# Substitutions in a minibinder against nucleoside-triphosphatase B9Q02_10470

The target is nucleoside-triphosphatase B9Q02_10470 from Candidatus Marsarchaeota.

Target sequence: MNKRFFVTGEPGVGKTTLVLRVVERLATRYKVGGFYTPEVKWKNTRIGFKVVEIGGKREAWLAKVGEQKGAKFGRYTLVLEGALLAKEALERAVSECDLVVIDEIGPMELAFQELKRAIELVLKSEKRVLGVVHRSLAHEFPSVFFLTKQNREQALRVALESLGECF

Starting binder sequence: SLEEILREIRKTPEYKRFLRKLRKENPELARRVERALRGEAEFKRQKYGAYVIIGKYVVLFFFDLNGKLVAVEAFPKKYSLR

In silico complex, binder last:
């Protein structure tokens, strides 16, 4: 069985923080790649999301308000540059890394066909995967841990154990 | 057993709150969820959860490591990873 950990939870519960804590702990033993998607806020209002490459220095918009060019996704306009960065990050990680991070496998990311295909490539691979899964997609995965504000430390322990850290 | 799990879910405040909200938003789905929990549908068991497909909806139940229900959600099946 491939070593994998998938997590979901309500928006703002700390899913990306958990991902970064896991990466910090495992990067000393594993070459880690992939991407995460921090929200961007202006005056305490979320205005979009960026893709940030893990193990690299690149970042790009994935979605933002007020953009005129691109498909719409709710109040956001989708931005191809971020999807291409995420796709490239995943393809590189499958080729070069021990652990692949996908934050997030969600309706927004899946709206980009090339990113969807790259996500499928990672999931079909033999690589270790740390994934954030949108709640609406959790049933498509065999086990998805539900993160709450009360179980953050337990989530970290389970994630590390699932990804191959021995205790 | 599955019957015991479904019976315990029905007693939880998490499920009751979910059902109250669902009755306001989608009363037909709420009735079908209630029937499903009485054993009238195929639940799929997973390591940290369970789900049932009801028409165009997925209804998900999430459990902690002690088996306590921590969340119940209903979503239309709009996106799929295949």
């Amino acid at each position: 069985m491939n070593k994998r950990f998938f997590v979901t939870g309500e928006p703002g519960v700390g899913k990306t923080t958990l991902v970064l804590r896991v990466v910090e702990r495992l990067a000393t033993r594993y070459k880690v790649g992939g991407f995460y998607t921090p929200e961007v806020k202006w005056k305490n209002t979320r205005i979009g999301f960026k893709v940030v490459e893990i193990g690299g220095k690149r970042e790009a918009w994935l979605a933002k308000v007020g953009e005129q060019k691109g498909a719409k996704f709710g109040r956001y306009t989708l931005v191809l540059e971020g999807a291409l960065l995420a796709k490239e990050a995943l393809e590189r990680a499958v080729s070069e890394c021990d652990l692949v991070v996908i934050d997030e496998i969600g309706p927004m990311e899946l709206a980009f066909q090339e990113l969807k295909r790259a996500i499928e490539l990672v999931l079909k691979s033999e690589k270790r995967v740390l994934g954030v899964v949108h709640r609406s997609l959790a049933h498509e995965f065999p086990s998805v841990f539900f993160l709450t504000k009360q179980n953050r430390e337990q989530a970290l322990r389970v994630a590390l154990e699932s990804l191959g850290e021995c205790f | 057993s599955l019957e015991e799990i479904l019976r315990e879910i029905r007693k939880t405040p998490e499920y009751k709150r979910f059902l109250r909200k669902l009755r306001k938003e989608n009363p037909e789905l709420a009735r079908r969820v209630e029937r499903a929990l009485r054993g009238e549908a195929e639940f799929k068991r997973q390591k940290y959860g369970a789900y049932v497909i009801i028409g165009k909806y997925v209804v998900l139940f999430f459990f902690d490591l002690n088996g306590k229900l921590v969340a119940v959600e209903a979503f239309p099946k709009k996106y799929s990873l295949r």

All structures and outcomes here are model predictions, and none has been checked by experiment.

## 1. Gln46 to Glu and Leu65 to Val

After the substitutions Gln46 to Glu and Leu65 to Val, the binder is predicted to bind far more loosely than its parent, the starting design. Gln46, on the binder's first strand, hydrogen bonds to the backbone of target His139 and Phe141, whereas Glu only grazes that region. Glutamate lacks the amide group that donates to backbone carbonyls, which may explain the lost bonds.

In a binder loop, the shorter Val65 keeps target Gln154 but no longer reaches Phe145. Binder Tyr79 and Ser80 also lose contacts with target Phe73 and Lys116, respectively. Either substitution could be responsible, and neither is kept.

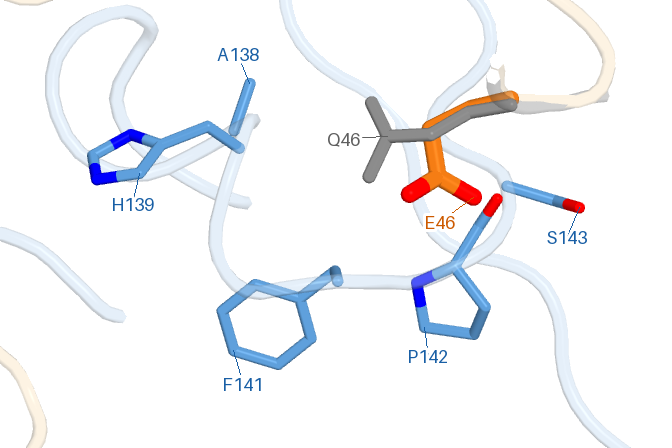
Gln46 to Glu beside target His139, Phe141, Pro142 and Ser143, with the old side chain gray, the new one orange and the target's residues blue. The close-ups each come from a single predicted structure, whose polar contacts are dashed; the text goes by what most predictions agree on, which may be fewer bonds.

## 2. Phe62 to Leu and Arg82 to Val

Versus the parent, the variant with Phe62 to Leu and Arg82 to Val is predicted to bind much worse. Phe62, on the binder's third strand, rests against target Thr8, Ala138 and Phe146, while the C-terminal Arg82 only brushes target Glu140. The variant cannot be placed reliably on the target, so its contacts are unknown. Losing the well-seated ring is the more plausible cause, though the pairing leaves this open.

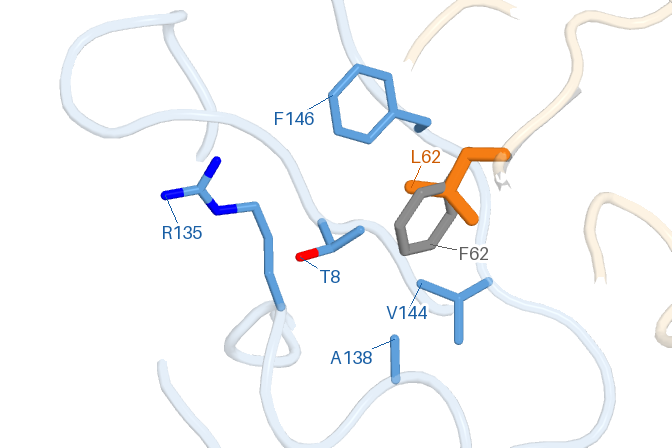
Phe62 to Leu, with target Thr8, Ala138 and Phe146.

## 3. Phe62 to Val and Arg82 to Asp

Flagging Phe62 to Val with Arg82 to Asp: predicted to be far looser than the parent. Again no dependable binding arrangement emerges. Valine is short and branched, a poor substitute for a flat ring against target Phe146, and Asp82 could put a negative charge near target Glu140. Both explanations are conjecture, and the parent stays.

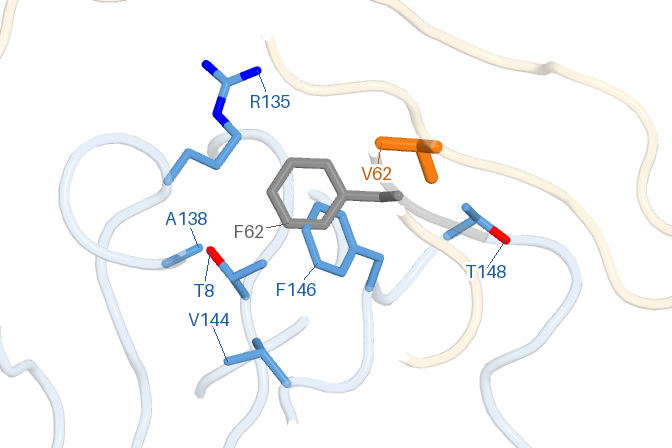
Phe62 to Val, with target Thr8, Ala138 and Phe146.

## 4. Tyr51 to Phe and Leu65 to Tyr

Tyr51 to Phe and Leu65 to Tyr in the binder, when compared with the parent, produce looser predicted binding. On the second strand, Phe51 lies against target His139 just as Tyr did, and Tyr65 keeps leucine's partners, target Phe145 and Gln154. Target Arg135 gains packing from binder Phe62 and loses it from binder Glu73. These small differences do not explain the decline, and both substitutions are dropped.

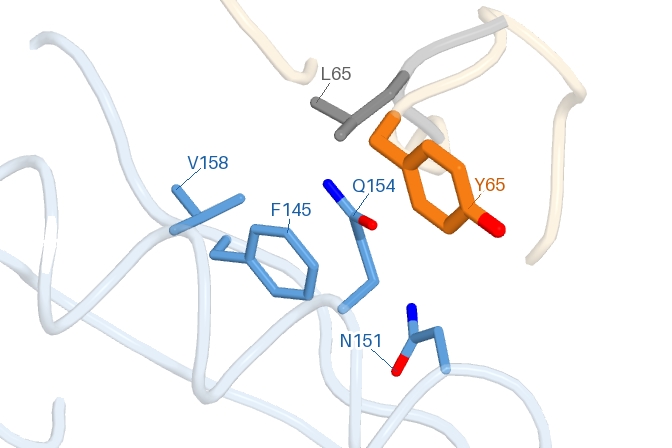
Leu65 to Tyr, with target Phe145, Gln154 and Val158.

## 5. Phe62 to Leu and Val70 to Ile

Phe62 to Leu with Val70 to Ile is expected to leave the binder's hold on the target far looser than the parent's. These residues sit on the third and fourth strands, and both touch target Phe146 in the parent. The variant has no trustworthy placement. Leu62 has now given this result with two different partners, which points toward position 62 without isolating it.

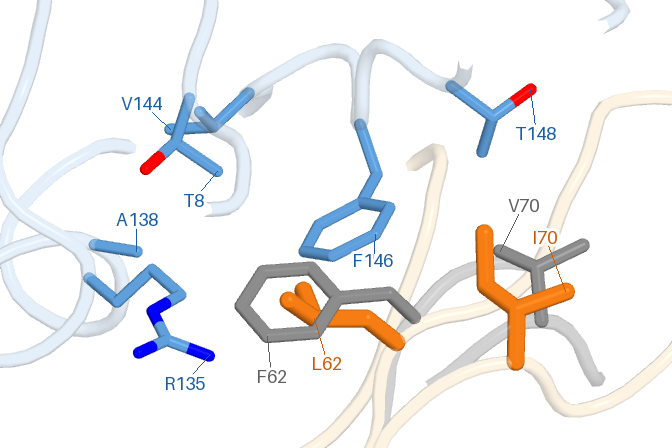
Phe62 to Leu and Val70 to Ile around target Phe146, with Thr8 and Ala138 also drawn.

## 6. Leu60 to Asn

The Leu60 to Asn variant is set against the parent, and its predicted binding is superior. Leu60, on the third strand, leans on target Ala138 and His139. Asparagine gives up that packing and instead hydrogen bonds to the backbone of target Arg135. Binder Phe62 gains contact with Arg135, and binder Glu73 is no longer close to the like-charged target Glu10.

A small amide probably suits this site because it can satisfy a backbone polar group, which leucine cannot. Reduced repulsion may help too. Asn60 is carried forward in the new parent.

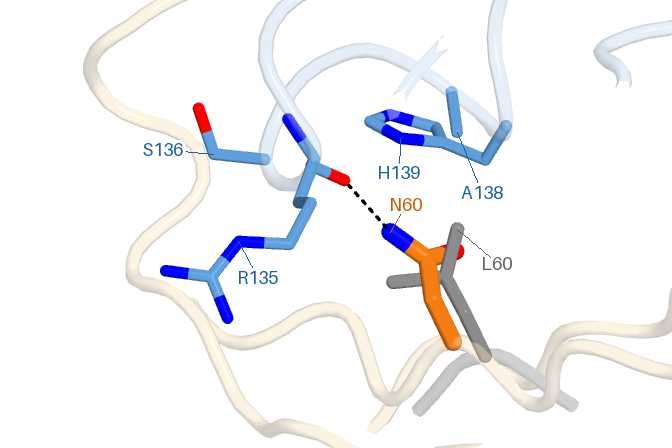
Leu60 to Asn, with target Arg135, Ser136, Ala138 and His139.

## 7. Leu65 to Lys and Glu73 to Asp

After Leu65 to Lys and Glu73 to Asp, the binder is predicted to bind more loosely than the parent. Lys65 retains target Gln154 but loses Phe145, whose ring is a natural partner for leucine. On the fourth strand, Asp73 preserves both the packing and the salt bridge with target Arg135. Binder Phe75 picks up target His134, while binder Phe62 loses Arg135. The lost hydrophobic contact at 65 is a reasonable suspect, but it is not tested separately, and the parent is unchanged.

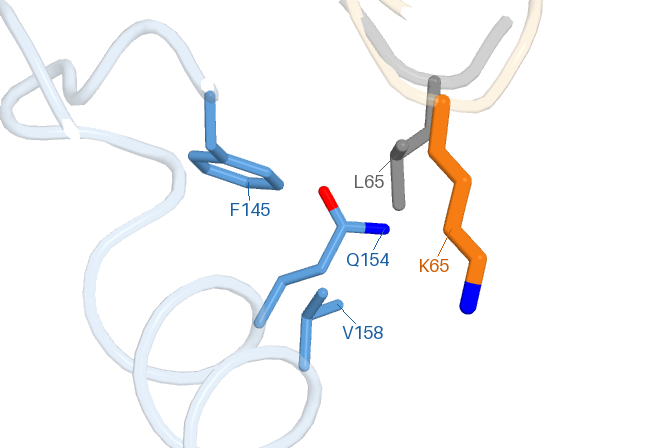
Leu65 to Lys, with target Phe145, Gln154 and Val158.

## 8. Lys47 to Tyr and Leu81 to Glu

Versus the parent, Lys47 to Tyr with Leu81 to Glu is predicted to bind worse. In the loop after the first strand, Tyr47 keeps lysine's backbone hydrogen bond to target Pro142 and its contact with Ser143.

The binder's tail changes more. Leu81 nestles against target Leu110 and Phe141 and has a backbone hydrogen bond to Glu140. Glu81 loses all of this and forms a backbone hydrogen bond to target His134. The binder shifts, Tyr79 leaves target Phe73 and Pro107, and binder Glu73 again approaches target Glu10. A carboxylate probably cannot replace leucine in this hydrophobic patch, though Tyr47 may share the cost. Neither is kept.

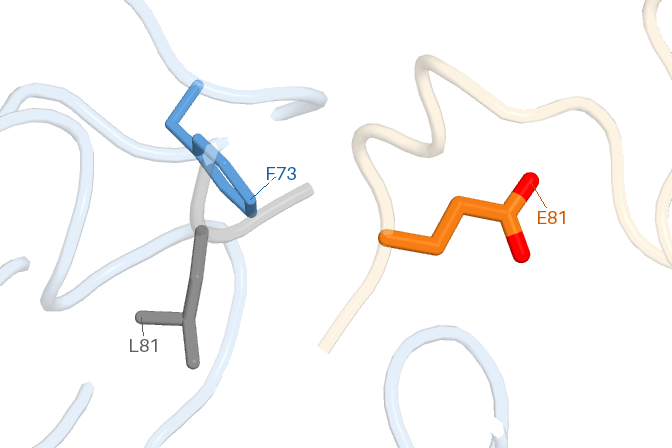
Leu81 to Glu, with the old binder laid onto the new pose and target Phe73 drawn.

## 9. Val58 to Trp and Ala71 to Val

Flagging Val58 to Trp with Ala71 to Val: expected to be much looser than the parent. Trp58, on the third strand, still meets target His139, and Val71, on the fourth, still meets target Phe146. Binder Tyr48 gains target Ser143, and binder Phe62 loses Arg135. The contacts hardly account for so large a drop. Both side chains grow without finding new partners, so crowding is possible, and the variant is set aside.

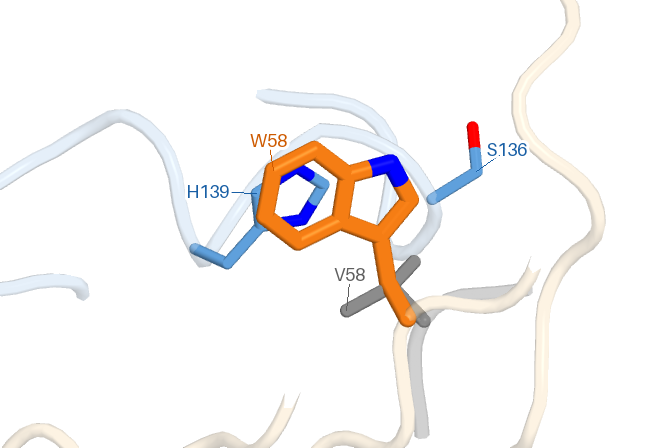
Val58 to Trp, with target Ser136 and His139.

## 10. Arg82 to His

Arg82 to His in the binder, when compared with the parent, produces roughly equivalent predicted binding. Arginine only skims target Glu140, and histidine is similarly peripheral beside Glu120 and Glu140. This terminal side chain appears to contribute little, which adds to the suspicion on position 62 in variants 2 and 3. The parent keeps Arg82.

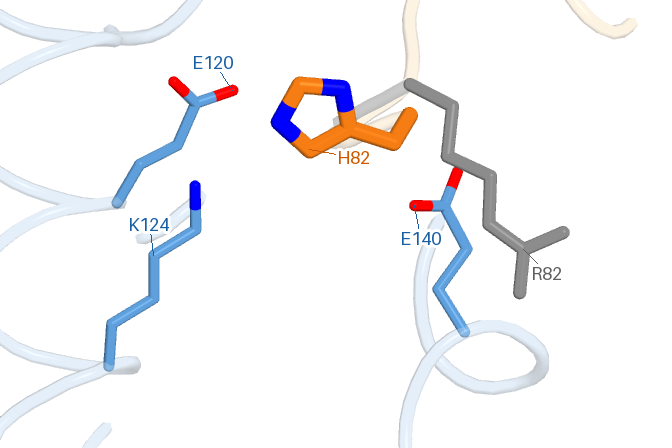
Arg82 to His, with target Glu120, Lys124 and Glu140.

## 11. Asn60 to Tyr and Phe62 to Leu

Asn60 to Tyr with Phe62 to Leu is expected to leave the binder's hold far looser than the parent's. The pair removes both the amide that bonds to the backbone of target Arg135 and the ring that touches target Thr8, Arg135, Ala138 and Phe146. The model finds no convincing arrangement for the complex. Because every Leu62 variant so far behaves this way, little can be inferred about Tyr60. The parent stays.

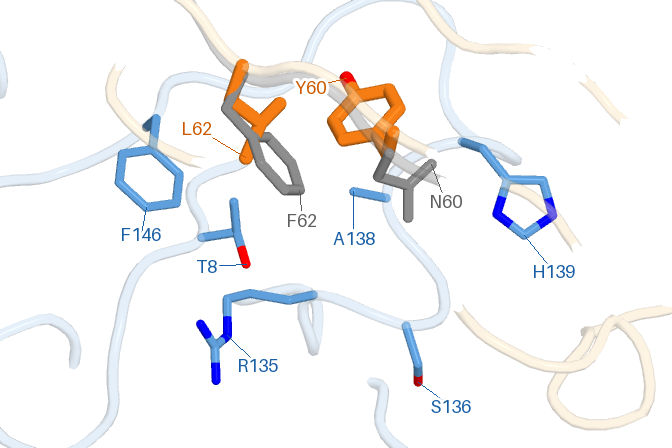
Asn60 to Tyr and Phe62 to Leu, with target Thr8, Arg135, Ala138 and Phe146.

## 12. Tyr48 to Gln and Phe62 to Ser

The variant with Tyr48 to Gln and Phe62 to Ser is set against the parent, and its predicted binding is far inferior. The binder's loop residue Tyr48 covers target Val144 and Phe145, but Gln reaches only Phe145. Ser62 retains only target Phe146. Binder Leu81 gains target Leu123, yet removing two rings at once probably sacrifices much more buried surface than this restores. Neither substitution is carried forward.

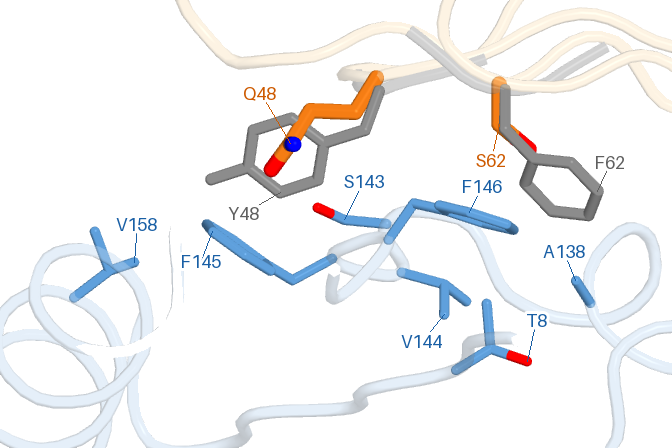
Tyr48 to Gln and Phe62 to Ser, with target Thr8, Ala138, Val144, Phe145 and Phe146.

## 13. Tyr48 to Lys and Val58 to Tyr

After Tyr48 to Lys and Val58 to Tyr, the binder is predicted to bind far more loosely than the parent. Its position on the target is too uncertain to assign contacts. A flexible, charged lysine seems a poor replacement for the ring over target Val144 and Phe145, and Tyr58 adds bulk beside target His139. This variant cannot separate the two effects, and the parent stands.

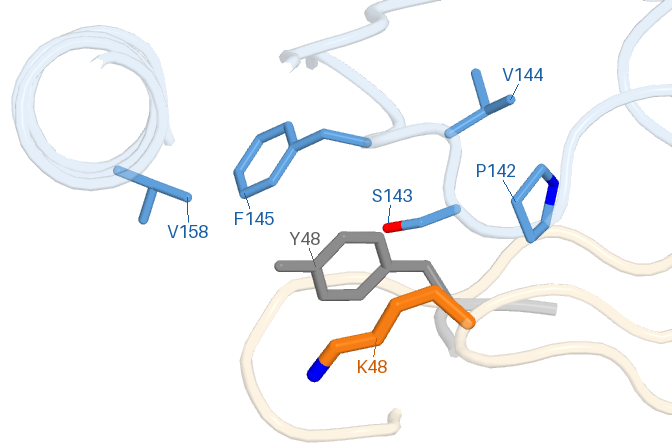
Tyr48 to Lys, with the variant laid onto the earlier design's pose near target Ser143, Val144 and Phe145.

## 14. Lys47 to Phe

Versus the parent, Lys47 to Phe is predicted to bind worse. The backbone hydrogen bond to target Pro142 and the contact with Ser143 both persist, so the contacts offer no explanation. A large hydrophobic ring may be poorly suited to lying beside a small polar serine, which would also fit Tyr47 in variant 8. Lys47 remains.

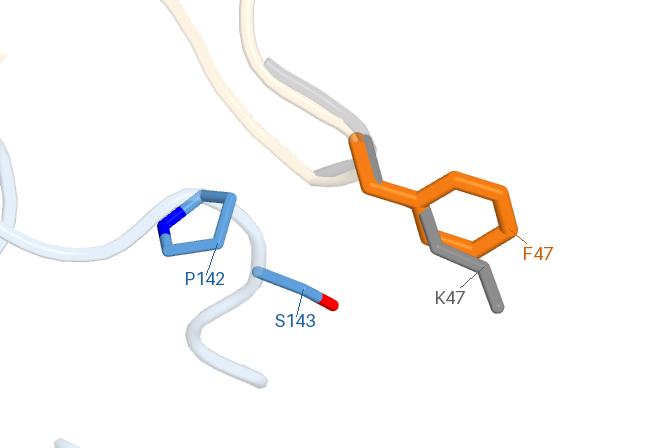
Lys47 to Phe, with target Pro142 and Ser143.

## 15. Val58 to Tyr

Flagging Val58 to Tyr: modelled as looser than the parent. Like valine, tyrosine lies against target His139 and gains no other partner. Together with Trp58, this suggests that the site accommodates a compact side chain better than a ring. The decline is smaller than in variant 13, implying that Lys48 added to the loss there. Val58 stays.

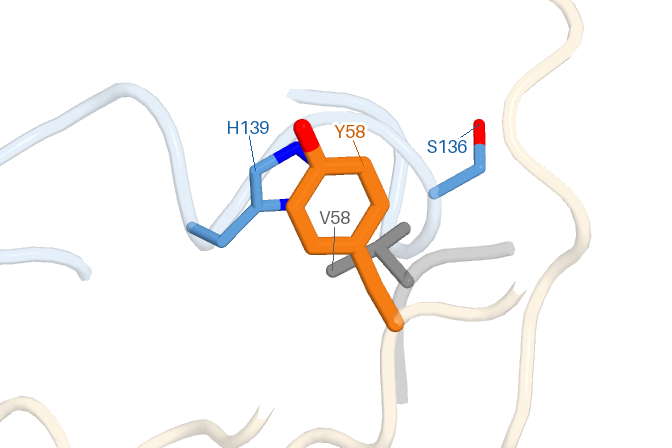
Val58 to Tyr, with target Ser136 and His139.

## 16. Phe62 to His and Val70 to Ile

Phe62 to His and Val70 to Ile in the binder, when compared with the parent, produce tighter predicted binding. His62 keeps target Phe146 but gives up Thr8, Arg135 and Ala138. Ile70 meets Phe146 as valine did. The contacts alone therefore do not explain the gain.

Unlike Leu, Val or Ser, histidine preserves a flat aromatic ring at 62, and isoleucine's extra carbon may fill the space beside Phe146 better. Ile70 accompanied Leu62 in variant 5, so the contrast suggests that the ring matters, although that parent still had Leu60. Neither substitution can be credited alone, and both enter the new parent.

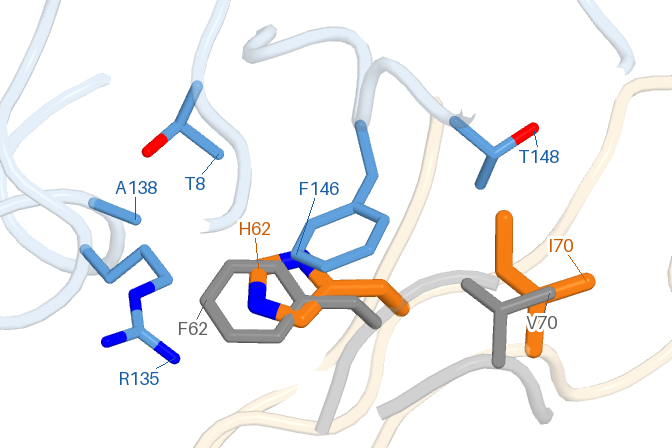
Phe62 to His and Val70 to Ile, with target Thr8, Arg135, Ala138 and Phe146.

## 17. Lys47 to Val and Glu73 to Asp

Lys47 to Val with Glu73 to Asp is expected to leave the binder's hold tighter than the parent's. Val47 preserves the backbone hydrogen bond to target Pro142 and the contact with Ser143. Asp73 stays against target Arg135 but lacks the salt bridge, which is apparently dispensable here. Binder Phe75 gains target His134, and binder Gln46 moves one hydrogen bond from the backbone of target His139 to that of Ala138.

The His134 contact also appeared with Asp73 in variant 7, so the shorter acid may let Phe75 settle closer. That variant fared worse, however, and the present gain belongs to the pair. Both substitutions are carried forward.

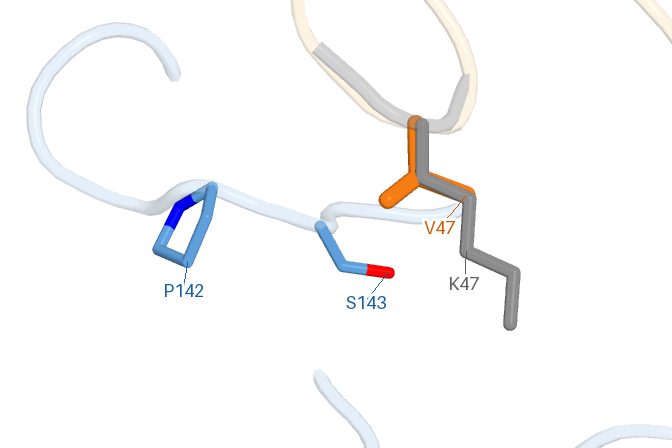
Lys47 to Val, with target Pro142 and Ser143.

## 18. Val47 to Gln

The Val47 to Gln variant is set against the parent, and its predicted binding is about the same. Glutamine keeps both of valine's contacts and adds a hydrogen bond to target Ser143. The new bond may merely replace one with water, yielding no net benefit. Val47 is retained.

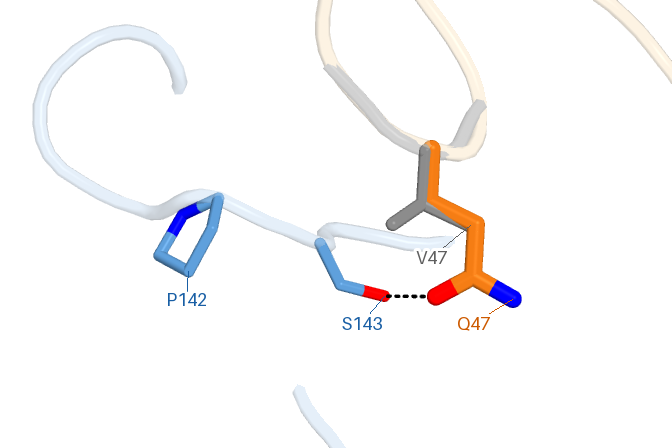
Val47 to Gln, with target Pro142 and Ser143.

## The best design

Variant 17 is the best overall, carrying Lys47 to Val, Leu60 to Asn, Phe62 to His, Val70 to Ile and Glu73 to Asp. It is predicted to bind far better than the starting design, and its interface is modelled with confidence.

Final binder sequence: SLEEILREIRKTPEYKRFLRKLRKENPELARRVERALRGEAEFKRQVYGAYVIIGKYVVNFHFDLNGKLIAVDAFPKKYSLR

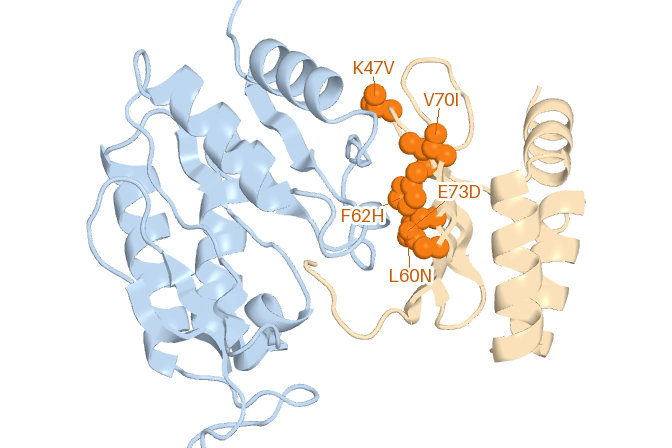
The whole final complex, with the target pale blue, the binder pale orange and the side chains that differ from the start shown as orange spheres.

## What this target wants from a binder

The predictions favor hydrogen bonds to the target's backbone between Arg135 and Pro142. These come from the amides of binder Asn60 and Gln46 and from the backbone of residue 47. Asn60 is the only improvement isolated by a single substitution. At 47, Val and Gln serve about equally, while aromatic rings are disfavored.

Around target Val144, Phe145 and Phe146, the predictions favor rings at binder 48 and 62, supported by Leu65, Ile70 and Ala71. His or Phe suits 62, whereas every variant with Leu, Val or Ser there fares far worse, as does every variant with Gln or Lys at 48. All of these were paired substitutions. Beside target His139, the favored arrangement is a compact Val58 with Tyr51 retained.

Binder Asp73 and Phe75 lie against target Arg135 with no apparent need for a salt bridge. In the tail, the predictions favor a hydrophobic Leu81 against target Leu110, Leu123 and Phe141, with Tyr79 on target Phe73 and Pro107, while position 82 tolerates Arg or His. They argue against acids at 46 and 81, bulky rings at 47 and 58, and the loss of the rings at 48 and 62.